# Nanobody substitutions at a helical surface of a bacterial ABM domain-containing protein

## The starting design and its pose

The starting design was a 112-residue nanobody (VHH), modeled against a largely helical surface of a bacterial ABM domain-containing protein. All structures and effects described here come from structure prediction rather than measurement, and real binding may differ.

Target sequence: MILVSIKIDVRSAKQKELEQTLAALAGRVRKETGCISSAFYREVENENALCVLEEWATQTDLDAHLESDNFRVLRGAVKLLNGPAEMSFHSVSQTQGEEAVEAARERRASGR

Starting nanobody sequence: EVQLVESGGGLVQAGGSLRLSCVASGITRDTLAMAWYRQPPGNERDWVATIIDDDTNYADSVKGRFTVSRDNAKNTLYLQMNSLEPEDTATYYCWDLAYPIWGQGTLVTVSS

Residues are numbered sequentially along each chain, without an antibody numbering scheme, and all substitutions were in the nanobody.

In CDR1, Arg29 lay against target Asp69, Thr31 hydrogen-bonded to target Arg28, and Ala33 touched target Val73. In CDR2, Ile52 rested on target Thr21 and Ala24, Asp53 formed a salt bridge with target Arg28, Asp55 met target Ala24, and Asn57 met target Gln20. CDR3 placed Leu97 on target Val73 and Trp95 on target Leu80.

The framework also took part. Tyr37 and Trp102 contacted target Leu80, Tyr37 and Trp47 engaged target Glu17, and Asp60 paired with target Lys16, close to the like-charged nanobody Lys63. Each variant was compared with the baseline, meaning the best design up to that point.

## CDR2 and CDR3 along the target helices

The Asp53Tyr + Leu97Val + Tyr99Phe variant had predicted binding on par with that of the starting design. Tyr53 gave up the salt bridge to target Arg28 but still lay against it, and it hydrogen-bonded to target Asn70. Val97 touched target Gly76 and Ala77 as well as Val73, while Phe99 lost the marginal contact with target Arg72. The pose shifted, and Thr31 lost its hydrogen bond. Gains and losses may have cancelled, and the baseline was unchanged.

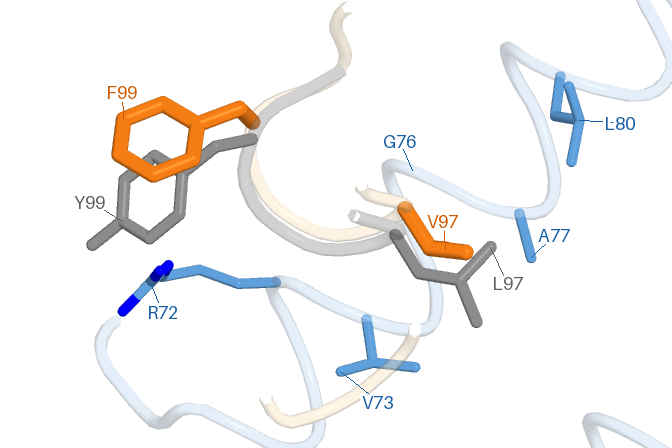
Leu97Val and Tyr99Phe near target Arg72, Val73, Gly76, Ala77 and Leu80, with old side chains in gray, new ones in orange and target residues in blue. Only one of the repeated predictions is pictured each time, with dashes for its possible hydrogen bonds; some don't hold up in repeat predictions, and the text doesn't count them.

With Asn57Gly + Pro100Glu, predicted binding improved greatly. Pro100 in CDR3 had only grazed target Lys79, whereas Glu100 formed a salt bridge with it and also contacted target Gly76. Gly57 in CDR2 gave up most of the contact with target Gln20. The new charge pair was a plausible source of the gain, although neither substitution was tested alone. This variant became the baseline.

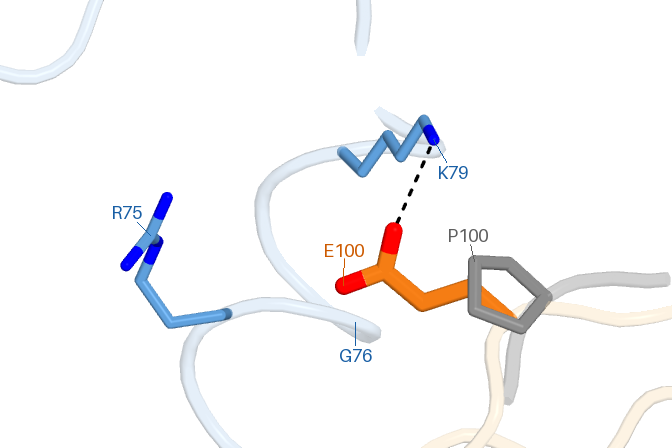
Pro100Glu beside target Arg75, Gly76 and Lys79.

Here Thr31Asn + Ile52Glu sharply lowered predicted binding. Thr31 had hydrogen-bonded to target Arg28, and Ile52 had covered target Thr21 and Ala24. The variant could not be placed reliably, so its contacts were unknown. A carboxylate on these small, uncharged residues would probably lose water without finding a counter-charge, though Asn31 may also have contributed. Both substitutions were discarded.

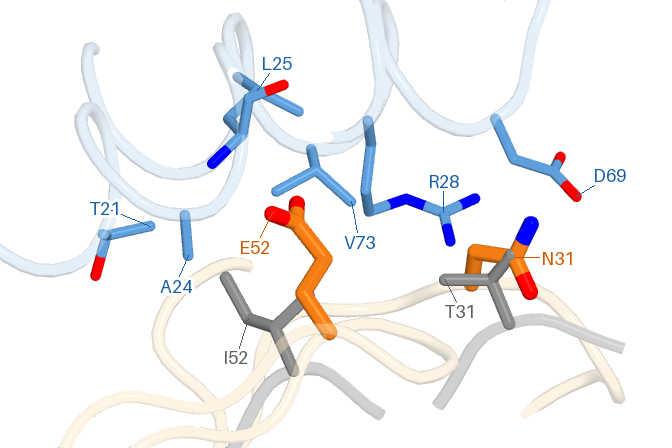
Ile52Glu and Thr31Asn with target Thr21, Ala24, Leu25, Arg28, Asp69 and Val73.

Applied alone to the baseline, Ile52Arg strongly disfavored binding in the model and was rejected. Again no dependable pose emerged, and this time position 52 was solely responsible. The patch at target Thr21 and Ala24 appeared to need a compact nonpolar partner, which a long, charged side chain could not provide.

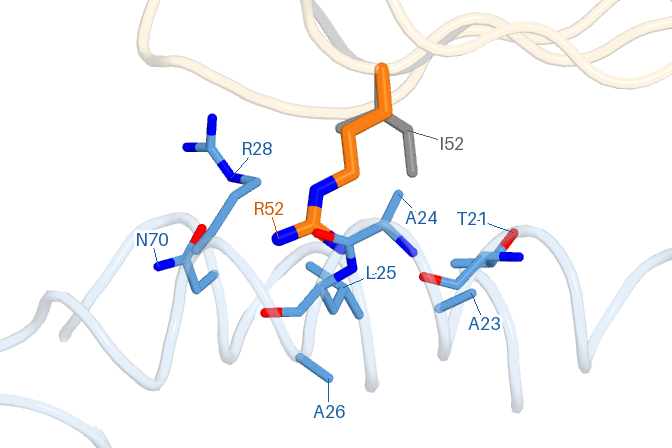
Ile52Arg, laid onto the earlier design's pose, near target Thr21, Ala24, Leu25, Arg28 and Asn70.

The modeled complex suggested that Leu97Tyr tightened binding relative to the baseline. Leu97 had contacted target Val73 and Ala77, and the tyrosine extended this to Gly76 and Leu80. Glycine and alanine leave a shallow stretch on a helix, which a flat ring probably covered better than a branched side chain. Nearby, Trp95 also reached target Gly76, while CDR1 lost the contact between Arg29 and target Asp69. Tyr97 was carried forward.

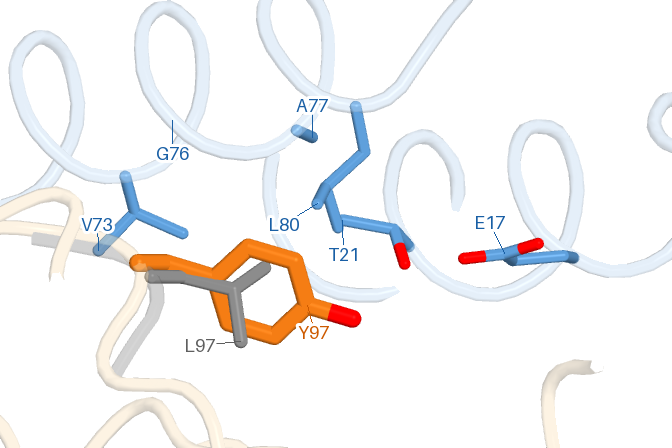
Leu97Tyr among target Thr21, Val73, Gly76, Ala77 and Leu80.

For Ile52Thr + Tyr97Val, computed binding was far weaker than that of the baseline, and the pair was dropped. The model gave no trustworthy arrangement to replace the contacts of Ile52 with target Thr21 and of Tyr97 with the helix from target Val73 to Leu80. Both substitutions removed nonpolar surface. Val97 had been tolerated in an earlier combination, which cast suspicion on the polar Thr52, but the effects were not separated.

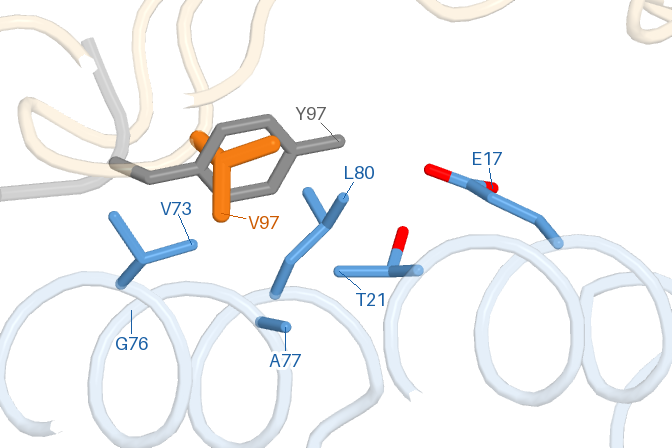
Tyr97Val near target Thr21, Val73, Gly76, Ala77 and Leu80.

## CDR1 and the neighboring loop positions

With Ala33Gly + Thr56Lys + Gly57Ser, modeled binding improved, and the variant became the baseline. Ser57 restored contact with target Gln20 and hydrogen-bonded to it, while position 56 made no consistent contact as either residue. Gly33 largely withdrew from target Val73, and the adjacent Leu32 settled against target Arg28, Asp69 and Asn70. Removing the alanine methyl group may have let CDR1 reseat, at the cost of hydrogen bonds from Thr31 and the Asp30 backbone. No single substitution could be credited.

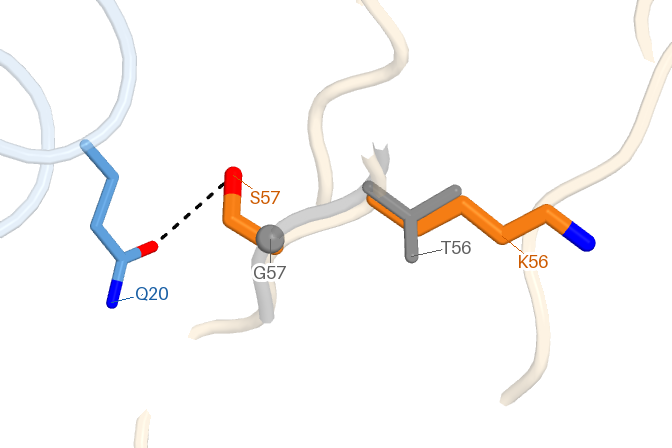
Gly57Ser and Thr56Lys with target Gln20.

Arg29Lys + Asp55Thr kept predicted binding steady. Lys29 formed a salt bridge with target Asp69 but, like the arginine, remained near the positive target Arg72. Thr55 touched target Ala24 as the aspartate had. Elsewhere, the Ala98 backbone gained a hydrogen bond to target Arg72, and Tyr97 lost contact with target Leu80. These exchanges brought no evident net benefit and were not retained.

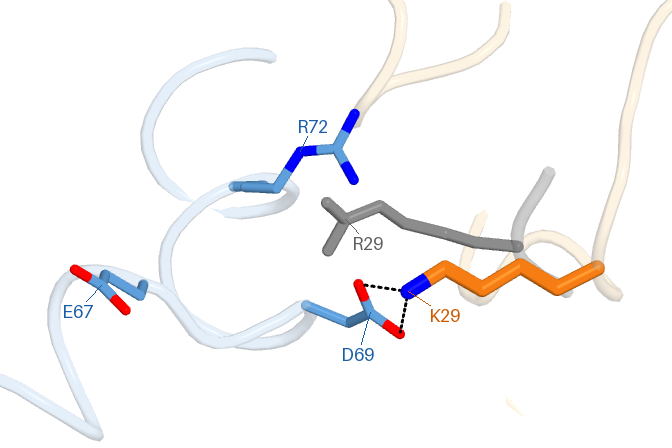
Arg29Lys near target Glu67, Asp69 and Arg72.

Introduced into the baseline, Ile52Asn + Asp53Glu + Asp55Gly was predicted to disfavor binding severely and was set aside. The original residues had covered target Thr21 and Ala24 and formed the salt bridge with target Arg28, and the variant's position on the target was too uncertain to interpret. The loss was consistent with the other polar replacements of Ile52, although a longer acid at 53 and a flexible glycine at 55 could also have disturbed CDR2.

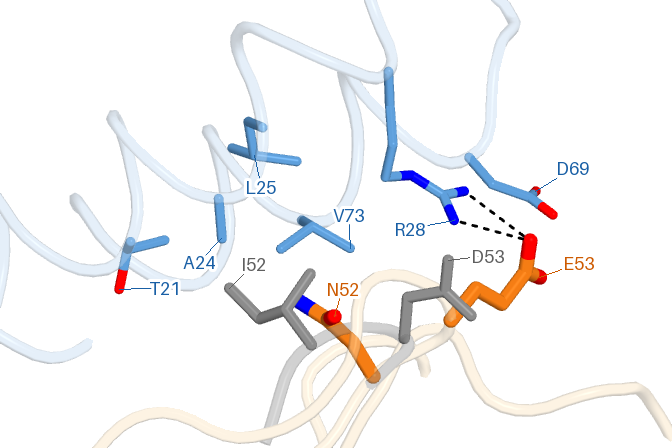
Ile52Asn and Asp53Glu with target Thr21, Ala24, Leu25, Arg28, Asp69 and Val73.

The model indicated that Ala98Gly did not appreciably change binding. Ala98 in CDR3 had rested against target Arg72, whereas the glycine only brushed target Arg72 and Val73, and Arg29 now made contact with target Arg72. The methyl group therefore seemed dispensable, but the baseline kept its alanine.

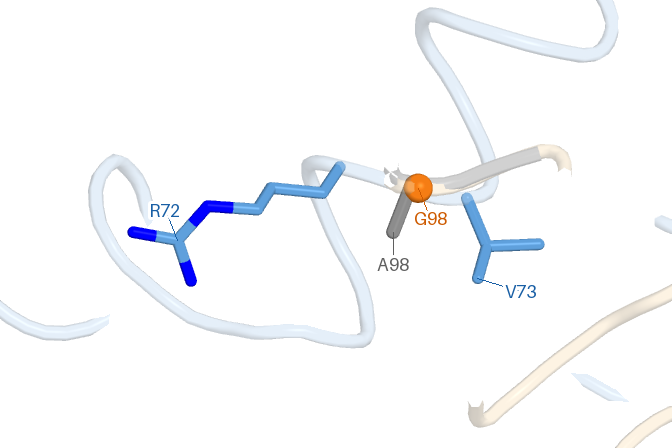
Ala98Gly beside target Arg72 and Val73.

The Asp30Pro + Tyr99Arg variant was predicted to bind more strongly than the baseline and replaced it. Neither position had a stable contact with the target before or after substitution. Trp47 gained contact with target Gln20, while Tyr97 moved off target Leu80 and Asp53 kept only its salt bridge to target Arg28. These contacts did not explain the gain. Proline may have stiffened CDR1, or the change in net charge may have mattered, but both ideas remained conjecture.

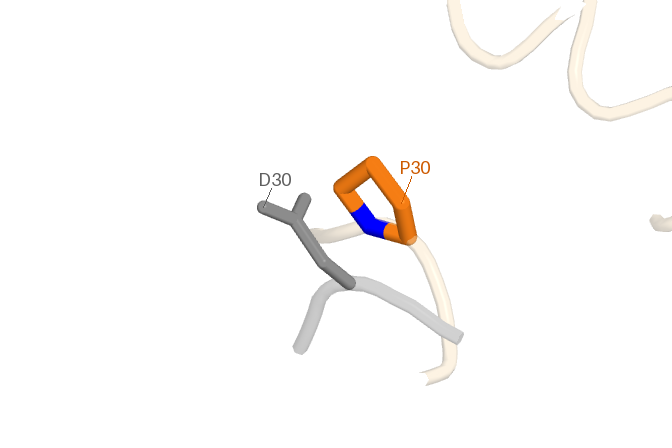
Asp30Pro, with no target residue close enough to be drawn.

## Loop contacts around target Arg28 and Val73

With Leu32Tyr + Glu100Arg, predicted binding weakened greatly, and the baseline stood. Arg100 lost the salt bridge to target Lys79 and brought a positive charge close to target Arg75. Tyr32 hydrogen-bonded to target Asn70 but no longer touched target Arg28. Ile52 also slid from target Thr21 and Ala24 onto Leu25, and Asp55 gained a salt bridge with target Arg28. Charge repulsion and displacement of Ile52 were both plausible causes.

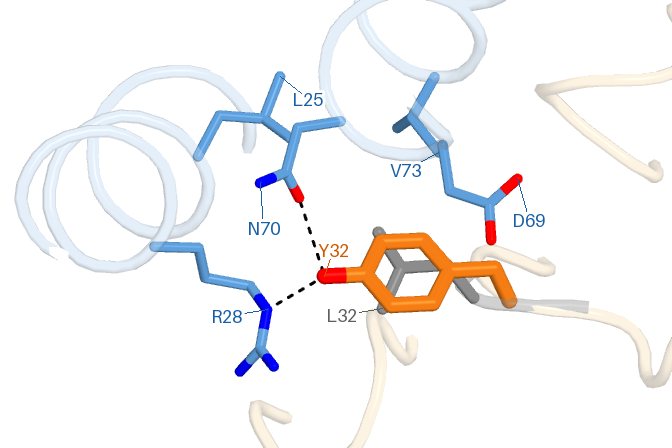
Leu32Tyr among target Leu25, Arg28, Asp69, Asn70 and Val73.

Here Asp53Tyr + Ser57Tyr lowered computed binding, and neither was kept. Tyr53 again traded the salt bridge with target Arg28 for nonionic contact and a hydrogen bond to target Asn70. Tyr57 reached target Ala24 in addition to Gln20. However, Leu32 lost target Arg28 and Asn70, and Trp47 lost target Gln20, suggesting that the rings crowded out their neighbors. Since Tyr53 had appeared earlier without net harm, the cost may have depended on Tyr57 or on the reseated CDR1.

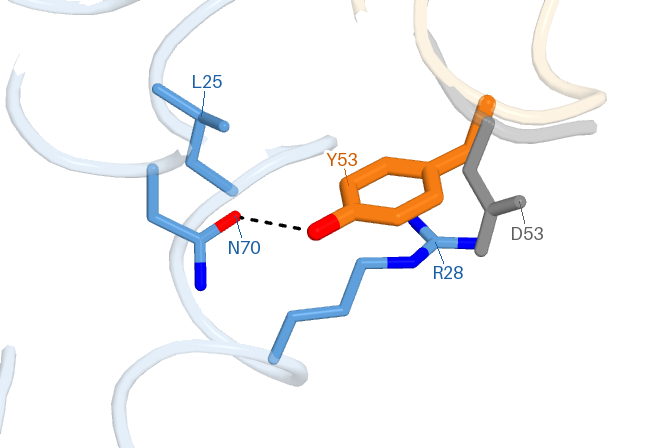
Asp53Tyr near target Leu25, Arg28 and Asn70.

Applied to the baseline, Leu32Phe + Ile52Val + Ser57Gly disfavored predicted binding and was not adopted. Phe32 touched the same target residues as the leucine. Val52 retained target Ala24 but lost Thr21 and Val73, and Gly57 scarcely reached target Gln20. A salt bridge between framework Glu44 and target Arg11 also disappeared. Gly57 had been part of an earlier gain, so the shorter reach of valine was a reasonable explanation, though it was not isolated.

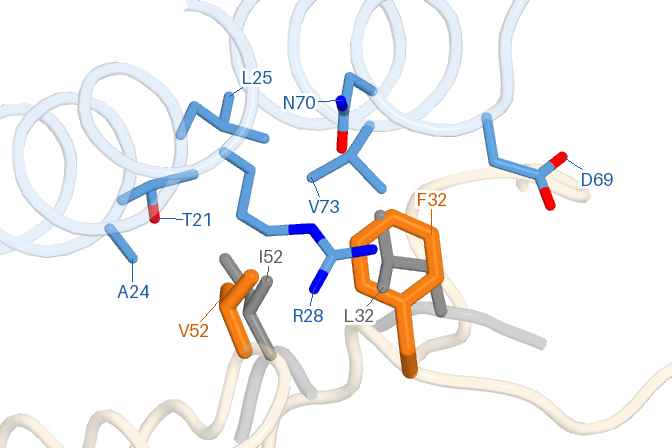
Leu32Phe and Ile52Val with target Thr21, Ala24, Leu25, Arg28, Asp69, Asn70 and Val73.

The modeled complex suggested that Tyr97Phe left binding essentially unchanged. Phenylalanine covered target Val73, Gly76 and Ala77 just as tyrosine had, implying that the ring mattered more than the hydroxyl. The baseline retained Tyr97.

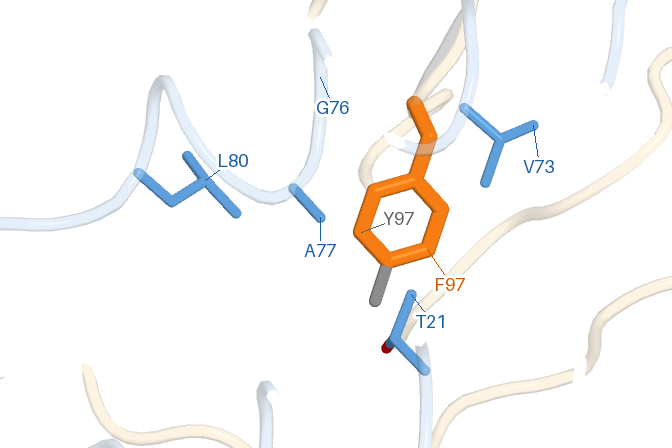
Tyr97Phe near target Thr21, Val73, Gly76, Ala77 and Leu80.

For Arg29Lys alone, expected binding was comparable to that of the baseline. By this stage Arg29 itself formed a salt bridge with target Asp69. Lysine preserved it and was no longer close to target Arg72, without evident benefit. Either positive side chain appeared adequate, and arginine was kept.

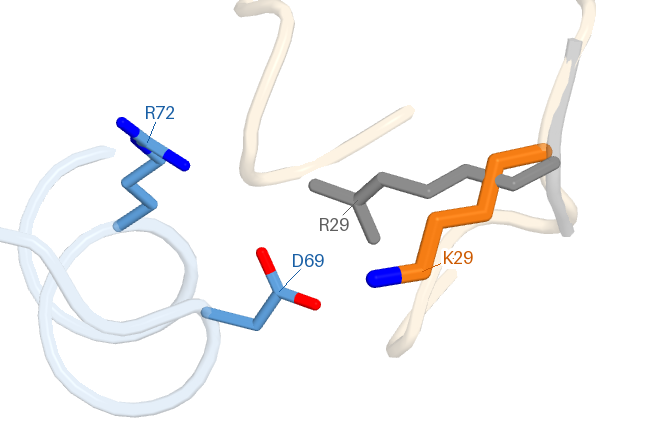
Arg29Lys beside target Asp69 and Arg72.

## The resulting interface

The best design overall carried Asp30Pro + Ala33Gly + Thr56Lys + Asn57Ser + Leu97Tyr + Tyr99Arg + Pro100Glu. Its interface was modeled with confidence, and its predicted binding was far stronger than that of the starting design.

Final nanobody sequence: EVQLVESGGGLVQAGGSLRLSCVASGITRPTLGMAWYRQPPGNERDWVATIIDDDKSYADSVKGRFTVSRDNAKNTLYLQMNSLEPEDTATYYCWDYAREIWGQGTLVTVSS

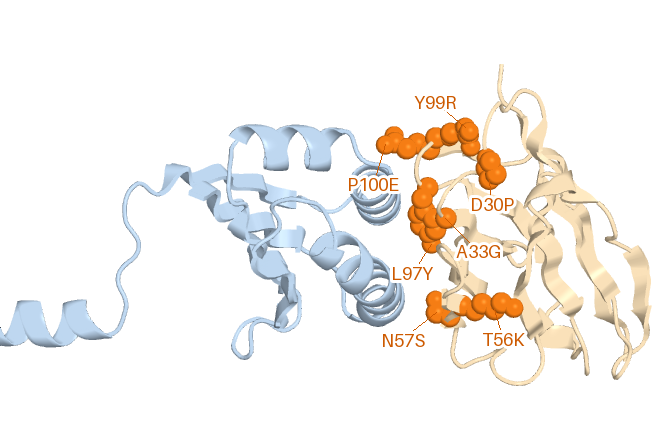
The whole final complex, with the target in pale blue, the nanobody in pale orange and side chains that differ from the start as orange spheres.

The predictions favored nonpolar coverage of both target helices. This meant isoleucine at nanobody position 52, against target Thr21, Ala24 and Val73, and an aromatic ring at 97, over target Val73, Gly76 and Ala77. Leu32 sat among target Arg28, Asp69, Asn70 and Val73, with glycine beside it at 33 and a small residue at 57 facing target Gln20. Tyr37, Trp47, Trp95 and Trp102 covered the surface around target Glu17 and Leu80, but were never varied.

Around these contacts, the favored design matched the target's charges: Glu100 with target Lys79, Asp53 with target Arg28, and arginine or equally lysine at 29 with target Asp69. The untested framework residues Glu44 and Asp60 paired with target Arg11 and Lys16. The predictions argued most consistently against charged, polar or smaller residues at 52. Less certainly, because the evidence came from combined substitutions, they also argued against a positive charge at 100, aromatic residues at 32, and tyrosines at both 53 and 57.